Heavy-chain mutations against a hydroxylase-like N-terminal domain

One arginine gives this site much of its character: it sits on a strand beside a valine and a methionine, so a binder meets a positive charge and a greasy surface side by side. The target is the gamma-butyrobetaine hydroxylase-like N-terminal domain-containing protein from a Planctomycetaceae bacterium, and the binder is an antibody Fv. Structures and binding outcomes here are all computed by models; none is measured.

Target sequence: MPTVEPTQLTRLDDGALRIAWSNGEVRKYTVQELRSRCPCATCRQEAVASDAEMFPVLSVGGQEKLQIVRMTPMGNYAYAIEFSDGHNTGIYSLTLLVSLGEPDQ
Starting binder, heavy then light chain: VH: QVQLVQSGGEVKKPGASVKVSCKASGYNITDYATSWVRQAPGQGLEWMGWISDFFGITKYAQKVQGRVSMTIDTHTSTANMELRSLRSDDTAVYYCAKGKEGITLDNGIYGMHVWGQGTTVTVSS VL: DVVMTQSPLSLPVTLGQPASISCRSSQSLLDSNGNTYLSWFQQRPGQSPRRLIYKVSNRDSGVPDRFSGSGSGTDFTLKISRVEAEDVGVYYCMQGTYSPATFGGGTKVEIK

Backbone model:
Amino acid sequence: MPTVEPTQLTRLDDGALRIAWSNGEVRKYTVQELRSRCPCATCRQEAVASDAEMFPVLSVGGQEKLQIVRMTPMGNYAYAIEFSDGHNTGIYSLTLLVSLGEPDQ
Amino acid sequence: QVQLVQSGGEVKKPGASVKVSCKASGYNITDYATSWVRQAPGQGLEWMGWISDFFGITKYAQKVQGRVSMTIDTHTSTANMELRSLRSDDTAVYYCAKGKEGITLDNGIYGMHVWGQGTTVTVSS
Amino acid sequence: DVVMTQSPLSLPVTLGQPASISCRSSQSLLDSNGNTYLSWFQQRPGQSPRRLIYKVSNRDSGVPDRFSGSGSGTDFTLKISRVEAEDVGVYYCMQGTYSPATFGGGTKVEIK
């Protein structure tokens, strides 16, 4: 039963998420990585369908920086993450989160 | 300037509820935990709990568990603490305090470097 | 809950002399990541608490360097190298390593 749990959550000044894990790892997650790896059905379907060149995000007249606006615990096994683009349907399991991001130390 | 301004003092009867508000300025209230601490007359400090809006986490001290609610209103930049079923030993000055970065899920987090001015709640029998 | 015991309860001091306040915890405050969340607060008469020291020995901005913190494990000390009139008040240690955060009972510093 090797369950890895978060022990500390931090929102960094650049908007990135930092998680310290019970196995001693500390990982940093960019907003872009979390958004691109959203596990919701719509995002999985878009990822499968990306054979051709796609323009799902249109930048017109400027770039709005993507941010995480809220994280909500879902029981003891996941977080729902809401982004500044309005996307809020992703449920990020702890198993998924421990596999994402990069070491930060 | 980082500042926490609390609501005015209140006198209550046993069994009533009180809501203490804490308006934050000079920072984004969603980005930091807000702690609540109380101090009975002539006594030391007693931690009551904390809340993080961004991480959706609230922790309460066991002594007040079940009688306290802590919330954040991001539109008004205000933390609220409601204490229900008041008893005479709830008479105290109630403080809010801004935490530092980071939330420690398995233990209490340090912080509390900026404090509100305090709100006196008197519960008379 | 972790019990924090301060001594002395009352500390009359002469201006310009050193003062030392002890804080002992019922269990080690060193966490599994190597951090110790022990803080010191000052409460002047009629005022809100003010944090002086965090993580054992780090002074907050604006805190005079006559204040210093030290210790490890279960034993911690706040020192004032030369007491000034404005240092009158009650001093509290607090641990934040374990939930719930807990405070010591306070040490009242007074001028003789």

The arginine is R70. Around it lie R11, I68, V69, M71, T72 and P73, and a second patch runs from E5 through T10. Binder residues are numbered sequentially along each chain, not by an antibody scheme. In the starting model, heavy D31 and D53 form salt bridges with target R11 and R70. Heavy F54 covers R11 and I68 through M71, while F55 reaches L9, T10, L17 and M71. From CDR-H3, I103 and L105 bond through their backbones to L9 and T7, and the L105 side chain lies on P6 and L9. Each mutant below is built on the best design so far, the parent.

The first mutant carries heavy G56S/T104N. G56, in CDR-H2, has only slight contact with target M71 and P73; T104, in CDR-H3, grazes T7 and Q8. Think of G56S/T104N as a predicted upgrade to binding, and it becomes the parent. S56 now hydrogen-bonds to T72 and to the backbone of M71, with a further backbone-to-backbone bond to M71. The likely reason is that serine brings a hydroxyl that glycine lacks. N104 touches what T104 touched, so its share is unclear.

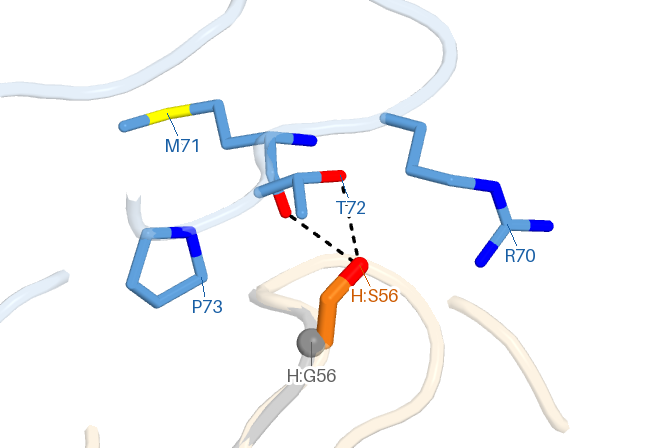
Heavy G56S beside target R70, M71, T72 and P73, with the old side chain in gray, the new one in orange and the target's residues in blue. Throughout, dashed lines are the polar contacts of just the one model drawn; the description keeps to bonds found in a majority of the models.

The next mutant carries heavy I103L/N104T, both in CDR-H3. I103 lies against target L9 and shares a backbone-to-backbone hydrogen bond with it; N104 only grazes T7 and Q8. The binder with I103L/N104T is predicted to underperform the parent, which stays. The backbone of L103 now bonds to T10 instead of L9, T104 has only faint contact with Q8 and L9, and S56 loses its backbone-to-backbone bond with M71. Leucine is as greasy as isoleucine but branches differently, which may disturb the fit here, though the two mutations are not separated.

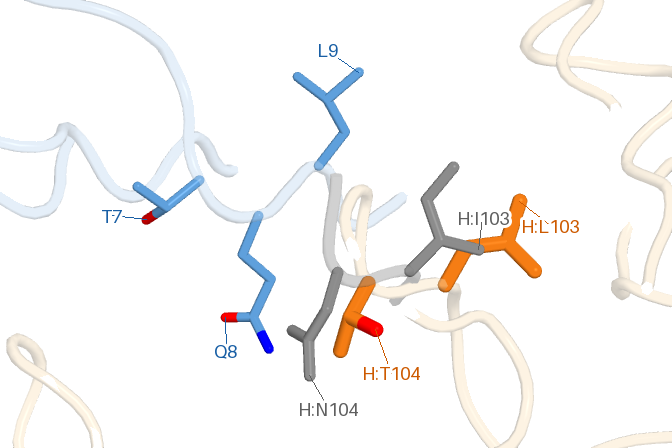
Heavy I103L and N104T beside target T7, Q8 and L9.

Next comes heavy S56G/L105S/D106E. S56 makes the M71 and T72 bonds described above, L105 covers target P6, T7 and L9 and bonds to T7 through its backbone, and D106 just reaches T7. Adding S56G/L105S/D106E to the binder should make binding much weaker, by prediction, so the parent stays. G56 and S105 keep only faint contacts, E106 still just reaches T7, and I57 leaves P73, although N104 gains contact with Q8. A small polar serine probably cannot replace leucine's greasy surface, but the loss of S56 is mixed into the same result.

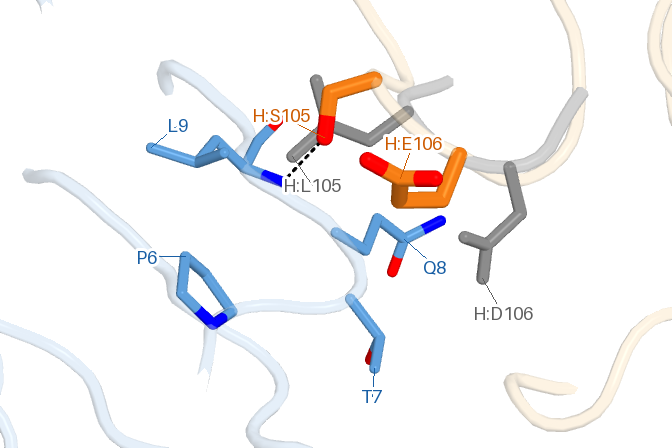
Heavy L105S and D106E beside target P6, T7, Q8 and L9, with the old binder laid onto the new pose.

Another mutant combines heavy F55M/S56T with light N33Y. F55 lies over target L9, T10, L17 and M71, S56 bonds to M71 and T72, and light N33 sits loosely near T7, A20, W21, G24 and E25. Scoring F55M/S56T/N33Y suggests far poorer binding to the target, and the parent is kept. The model gives no reliable placement for this mutant, so its new contacts cannot be read. Methionine is greasy but not aromatic, which may matter at 55; the data do not isolate it.

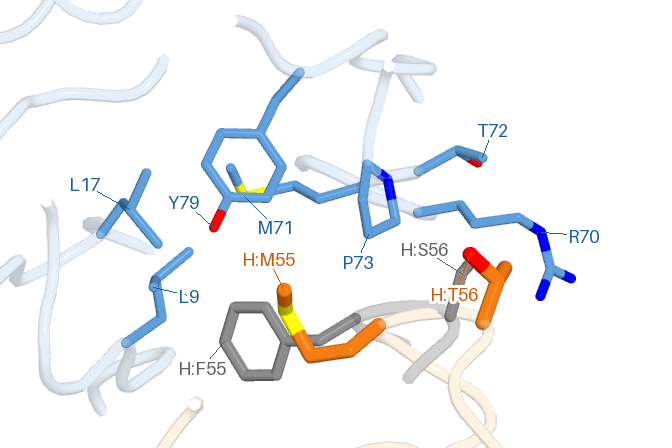
Heavy F55M and S56T beside target L9, L17, R70, M71, T72, P73 and Y79.

Heavy F54W/E101L/L105Y follows. F54 spans target R11 and I68 through M71 and has a backbone-to-backbone bond with M71. E101 has no steady contact with the target, and L105 covers P6, T7 and L9. Think of F54W/E101L/L105Y as a large predicted downgrade to binding; the parent stays. The placement is again unreliable. Tryptophan and tyrosine are both bulkier than the residues they replace, so crowding is one possible cause, and no single mutation can be blamed.

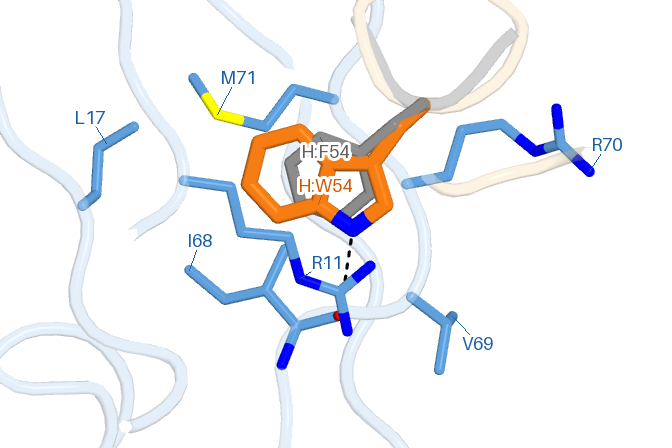
Heavy F54W beside target R11, L17, I68, V69, R70 and M71.

In heavy F54T/F55L, both CDR-H2 phenylalanines change at once. F54 covers target R11 and I68 through M71; F55 covers L9, T10, L17 and M71. The binder with F54T/F55L is predicted to fall far short of the parent, which remains in place. No dependable set of new contacts emerges. The pair gives up two aromatic rings, and threonine is also smaller and more polar, a plausible reason for the drop.

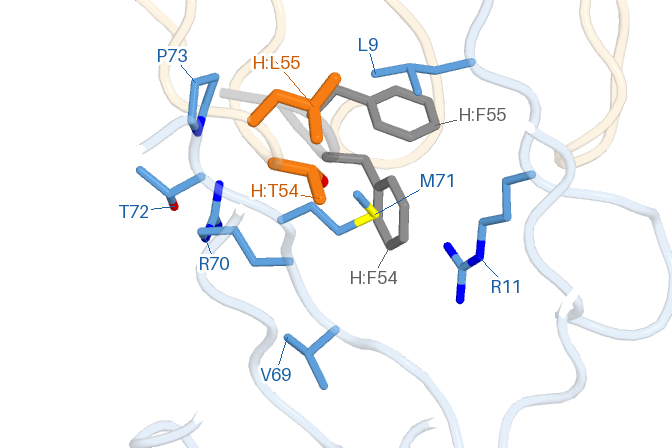
Heavy F55L and F54T beside target L9, R11, V69, R70, M71, T72 and P73, with the variant laid onto the earlier design's pose.

Heavy D53W/E101P touches both CDR-H2 and CDR-H3. D53 pairs its negative charge with target R70 and also bonds to R70 through its backbone; E101 has no steady contact. Adding D53W/E101P to the binder should make binding tighter, by prediction, and both mutations are carried forward. W53 gives up the salt bridge but lies against V69 and R70 and keeps the backbone bond. P101 comes faintly near L9, T10 and R11. S56 gains a hydrogen bond to R70 but loses its backbone-to-backbone bond with M71, and N104 settles on Q8. A broad aromatic side chain can cover both valine and arginine, which may outweigh the lost charge pair, though P101 may contribute too.

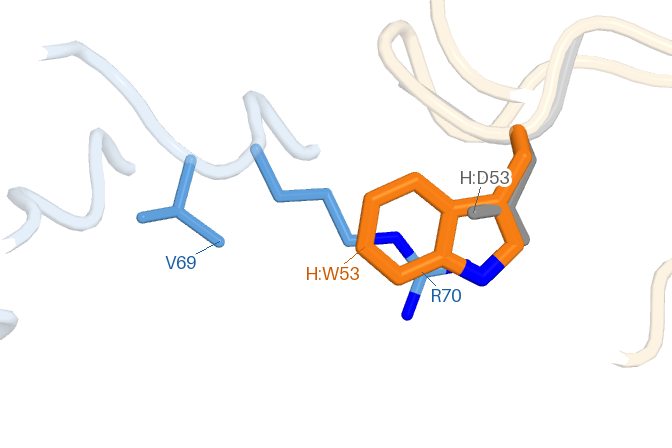
Heavy D53W beside target V69 and R70.

The following mutant carries heavy F55G/I57V. F55 covers target L9, T10, L17 and M71, and I57, also in CDR-H2, rests on P73. Scoring F55G/I57V suggests far poorer binding to the target, so the parent stands. The new arrangement cannot be read with confidence. Glycine has no side chain to fill the space of F55, while valine is only slightly smaller than isoleucine, so F55G is the likelier culprit, though unproven.

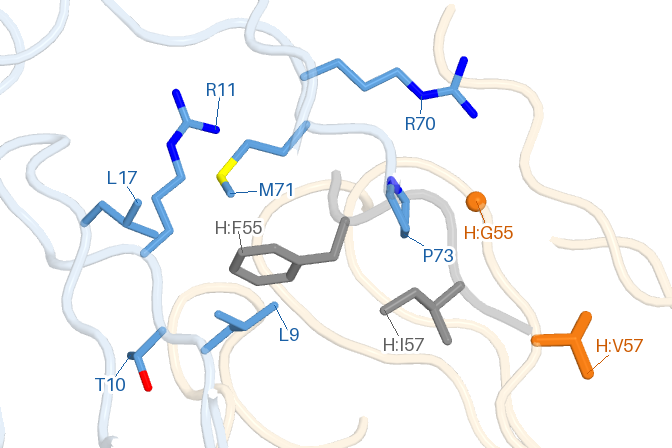
Heavy F55G and I57V beside target L9, T10, R11, L17, R70, M71 and P73, with the variant laid onto the earlier design's pose.

Heavy T30Y/F54H/F55I changes CDR-H1 as well as CDR-H2. T30 comes faintly near target R11, F54 covers R11 and I68 through M71, and F55 covers L9, T10, L17 and M71. Think of T30Y/F54H/F55I as a large predicted downgrade to binding; nothing is carried forward. The model does not settle on a placement. Histidine is more polar than phenylalanine and isoleucine lacks a ring, so both greasy contacts probably suffer.

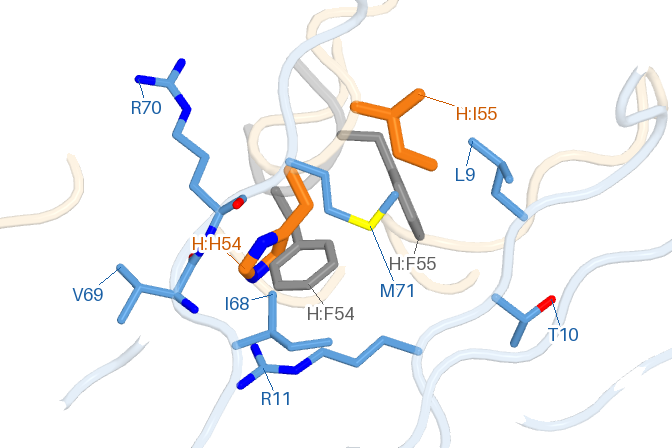
Heavy F54H and F55I beside target L9, T10, R11, I68, V69, R70 and M71, with the variant laid onto the earlier design's pose.

Heavy S56H/G102E/D106Y comes next. S56 bonds to target R70, to T72 and to the backbone of M71; G102 has slight contact with L9 and T10; D106 rests on T7. The binder with S56H/G102E/D106Y is predicted to outbind the parent, and all three mutations are kept. H56 now covers R70 and T72 and bonds to T72, E102 lies on Q8 and T10, and Y106 reaches T7 and E5, with a hydrogen bond to E5. There are costs: F54 loses its contact with the M71 side chain, I103 with that of L9, and N104 with that of Q8. Larger side chains gaining surface is the probable reason, and the three cannot be ranked.

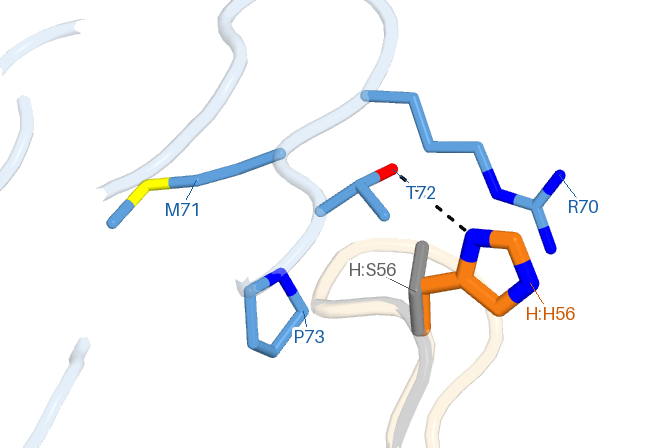
Heavy S56H beside target R70, M71, T72 and P73.

Heavy W53V/F54V trims two neighbors. W53 lies on target V69 and R70 and bonds to R70 through its backbone; F54 covers R11 and I68 through R70 and keeps its backbone-to-backbone bond with M71. Adding W53V/F54V to the binder should make binding much weaker, by prediction, and the parent stays. Both backbone bonds survive, but neither valine makes a steady side-chain contact. H56 also leaves R70, and I57 leaves P73. Valine is probably too small to cover what the aromatic residues cover.

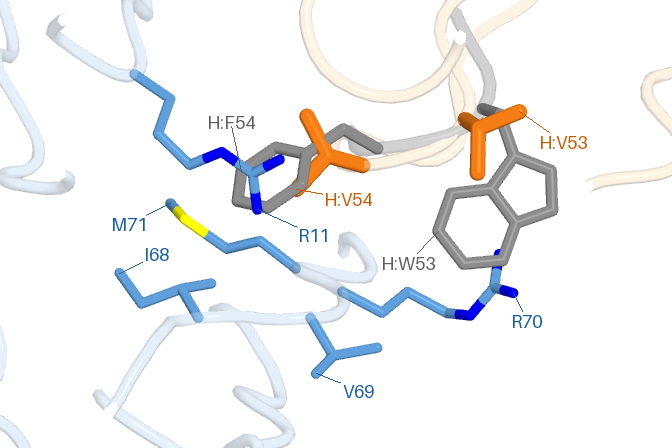
Heavy F54V and W53V beside target R11, I68, V69, R70 and M71.

Another mutant has heavy W53Y/F55S/L105R. W53 covers target V69 and R70, F55 covers L9, T10, L17 and M71, and L105 covers P6, T7 and L9. Scoring W53Y/F55S/L105R suggests far poorer binding to the target, so the parent is retained. No trustworthy contacts can be listed. Serine and arginine put polar or charged groups where greasy ones sat, a likely cause; the result says little about W53Y alone.

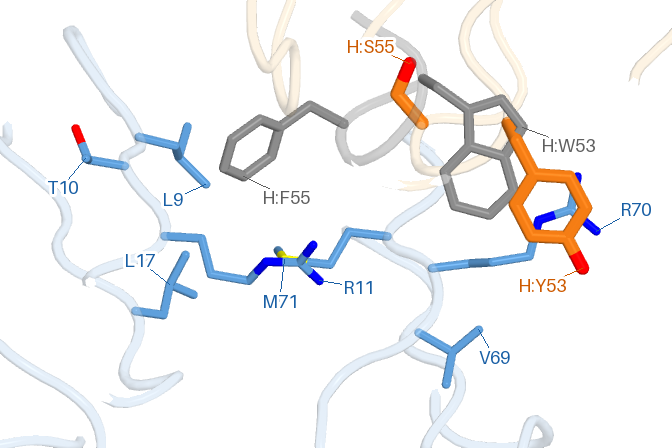
Heavy F55S and W53Y beside target L9, T10, R11, L17, V69, R70 and M71.

In heavy F54M/Y106R, F54 starts over target R11 and I68 through R70, and Y106 starts against E5 and T7 with a hydrogen bond to E5. Think of F54M/Y106R as a predicted neutral change for binding; the parent is kept, and neither mutation is carried forward. M54 still covers R11, I68 and V69 and keeps the backbone bond with M71, but leaves R70. R106 forms a salt bridge with E5 and stays on T7. Methionine is also long and greasy, and arginine's charge is opposite to that of E5, so both probably keep much of the old contact.

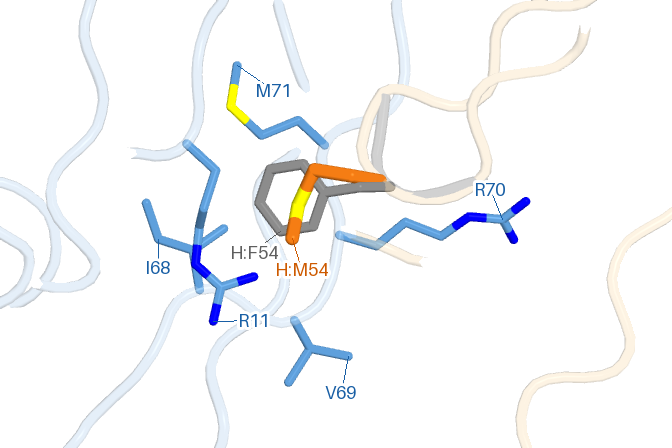
Heavy F54M beside target R11, I68, V69, R70 and M71.

Heavy F54E/E102R swaps a greasy residue for an acid and an acid for a base. F54 covers target R11 and I68 through R70; E102 lies on Q8 and T10. The binder with F54E/E102R is predicted to do far worse than the parent, which stays. Its placement is unreliable. R11 and R70 might seem to invite an acid at 54, but a charged glutamate suits I68 and V69 poorly, which may explain part of the loss.

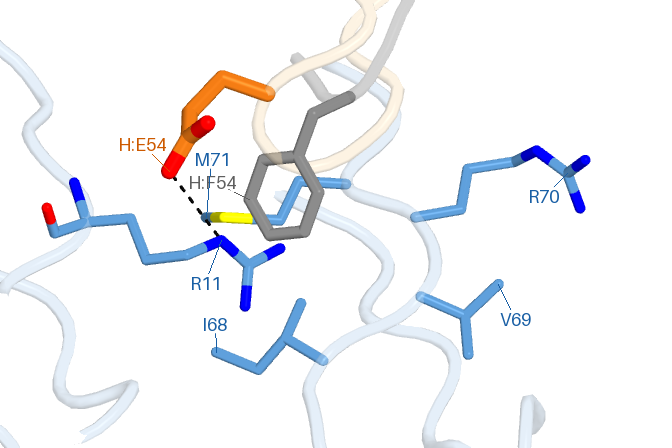
Heavy F54E beside target R11, I68, V69, R70 and M71.

Heavy F55V/I103L pairs one change in CDR-H2 with one in CDR-H3. F55 covers target L9, T10, L17 and M71, and I103 holds L9 by a backbone-to-backbone bond. Adding F55V/I103L to the binder should make binding much weaker, by prediction; the parent is unchanged. The new contacts cannot be trusted. Valine is much smaller than phenylalanine, so lost cover over the greasy patch is a fair guess, with I103L possibly adding to it.

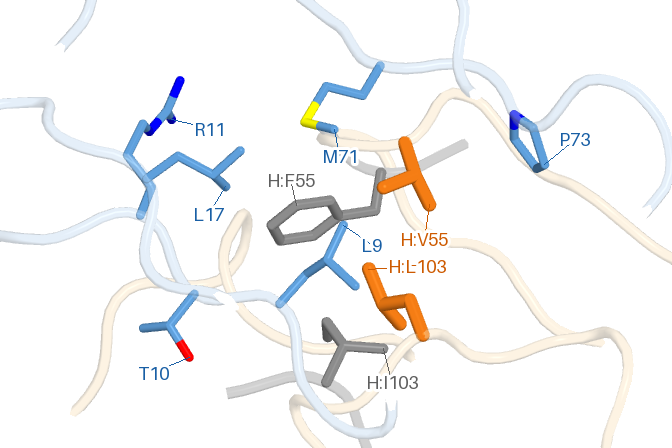
Heavy F55V and I103L beside target L9, T10, R11, L17, M71 and P73.

Heavy T30S/W53G changes T30, which has no steady contact in the parent, and W53, which covers target V69 and R70 and bonds to R70 through its backbone. Scoring T30S/W53G suggests far poorer binding to the target, and the parent stays. G53 has no steady contact left, and S30 only grazes R11. H56 also loses its bond to T72, and E102 its contact with T10. The missing tryptophan side chain is the likely main cause, since T30 was contributing little.

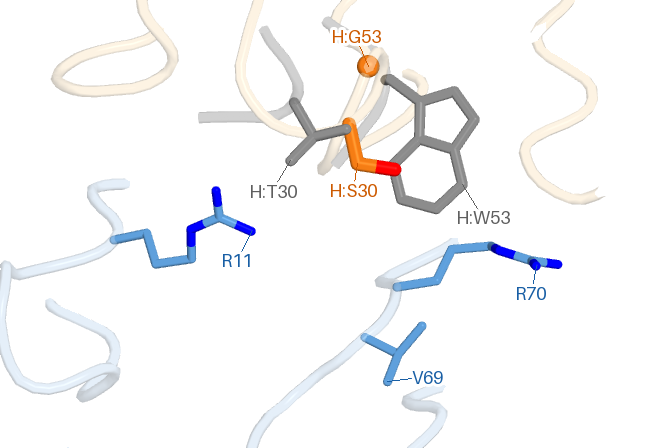
Heavy W53G and T30S beside target R11, V69 and R70.

The overall best is therefore the mutant that added S56H/G102E/D106Y. Relative to the start it carries heavy D53W/G56H/E101P/G102E/T104N/D106Y, and it is predicted to bind far better, with a confident modelled interface.

Final binder, heavy then light chain: VH: QVQLVQSGGEVKKPGASVKVSCKASGYNITDYATSWVRQAPGQGLEWMGWISWFFHITKYAQKVQGRVSMTIDTHTSTANMELRSLRSDDTAVYYCAKGKPEINLYNGIYGMHVWGQGTTVTVSS VL: DVVMTQSPLSLPVTLGQPASISCRSSQSLLDSNGNTYLSWFQQRPGQSPRRLIYKVSNRDSGVPDRFSGSGSGTDFTLKISRVEAEDVGVYYCMQGTYSPATFGGGTKVEIK

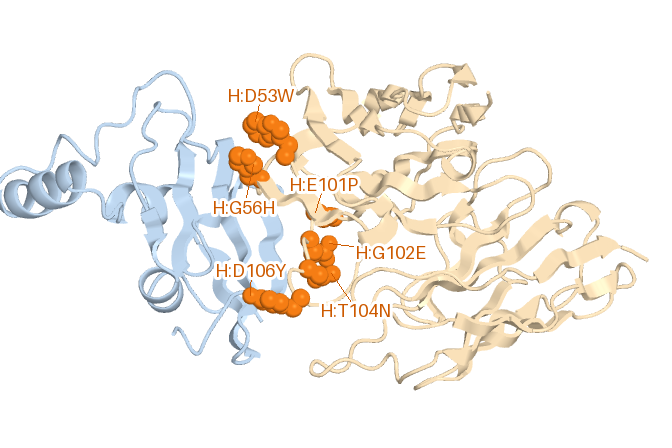
The whole final complex, with the target in pale blue, the binder in pale orange and the side chains that differ from the start as orange spheres.

What this target wants, as far as the predictions go, is a greasy, largely aromatic CDR-H2 with CDR-H3 laid along E5 to T10. Heavy 55 favors phenylalanine over L9, L17 and M71: methionine, leucine, isoleucine, valine, serine and glycine all come out far worse, though always alongside other mutations. Heavy 54 favors a long greasy side chain. Phenylalanine serves well, and methionine holds level when paired with Y106R, while mutants with tryptophan, threonine, histidine, valine or glutamate there fall far behind. Heavy 53 favors tryptophan over V69 and R70; aspartate's salt bridge is workable but seems second best, and mutants with valine, tyrosine or glycine do badly. Heavy 56 favors a side chain that can bond to T72, with serine and then histidine appearing in the better designs. In CDR-H3, leucine at 105 looks important over P6, T7 and L9, since mutants with serine, tyrosine or arginine there all lose heavily. Isoleucine at 103 is the safer choice over leucine. At 106, tyrosine or arginine can engage E5. The predictions warn most against shrinking the CDR-H2 aromatics or placing polar or charged groups at 54, 55 or 105. Heavy D31, which pairs with R11, is never varied, so its importance remains untested.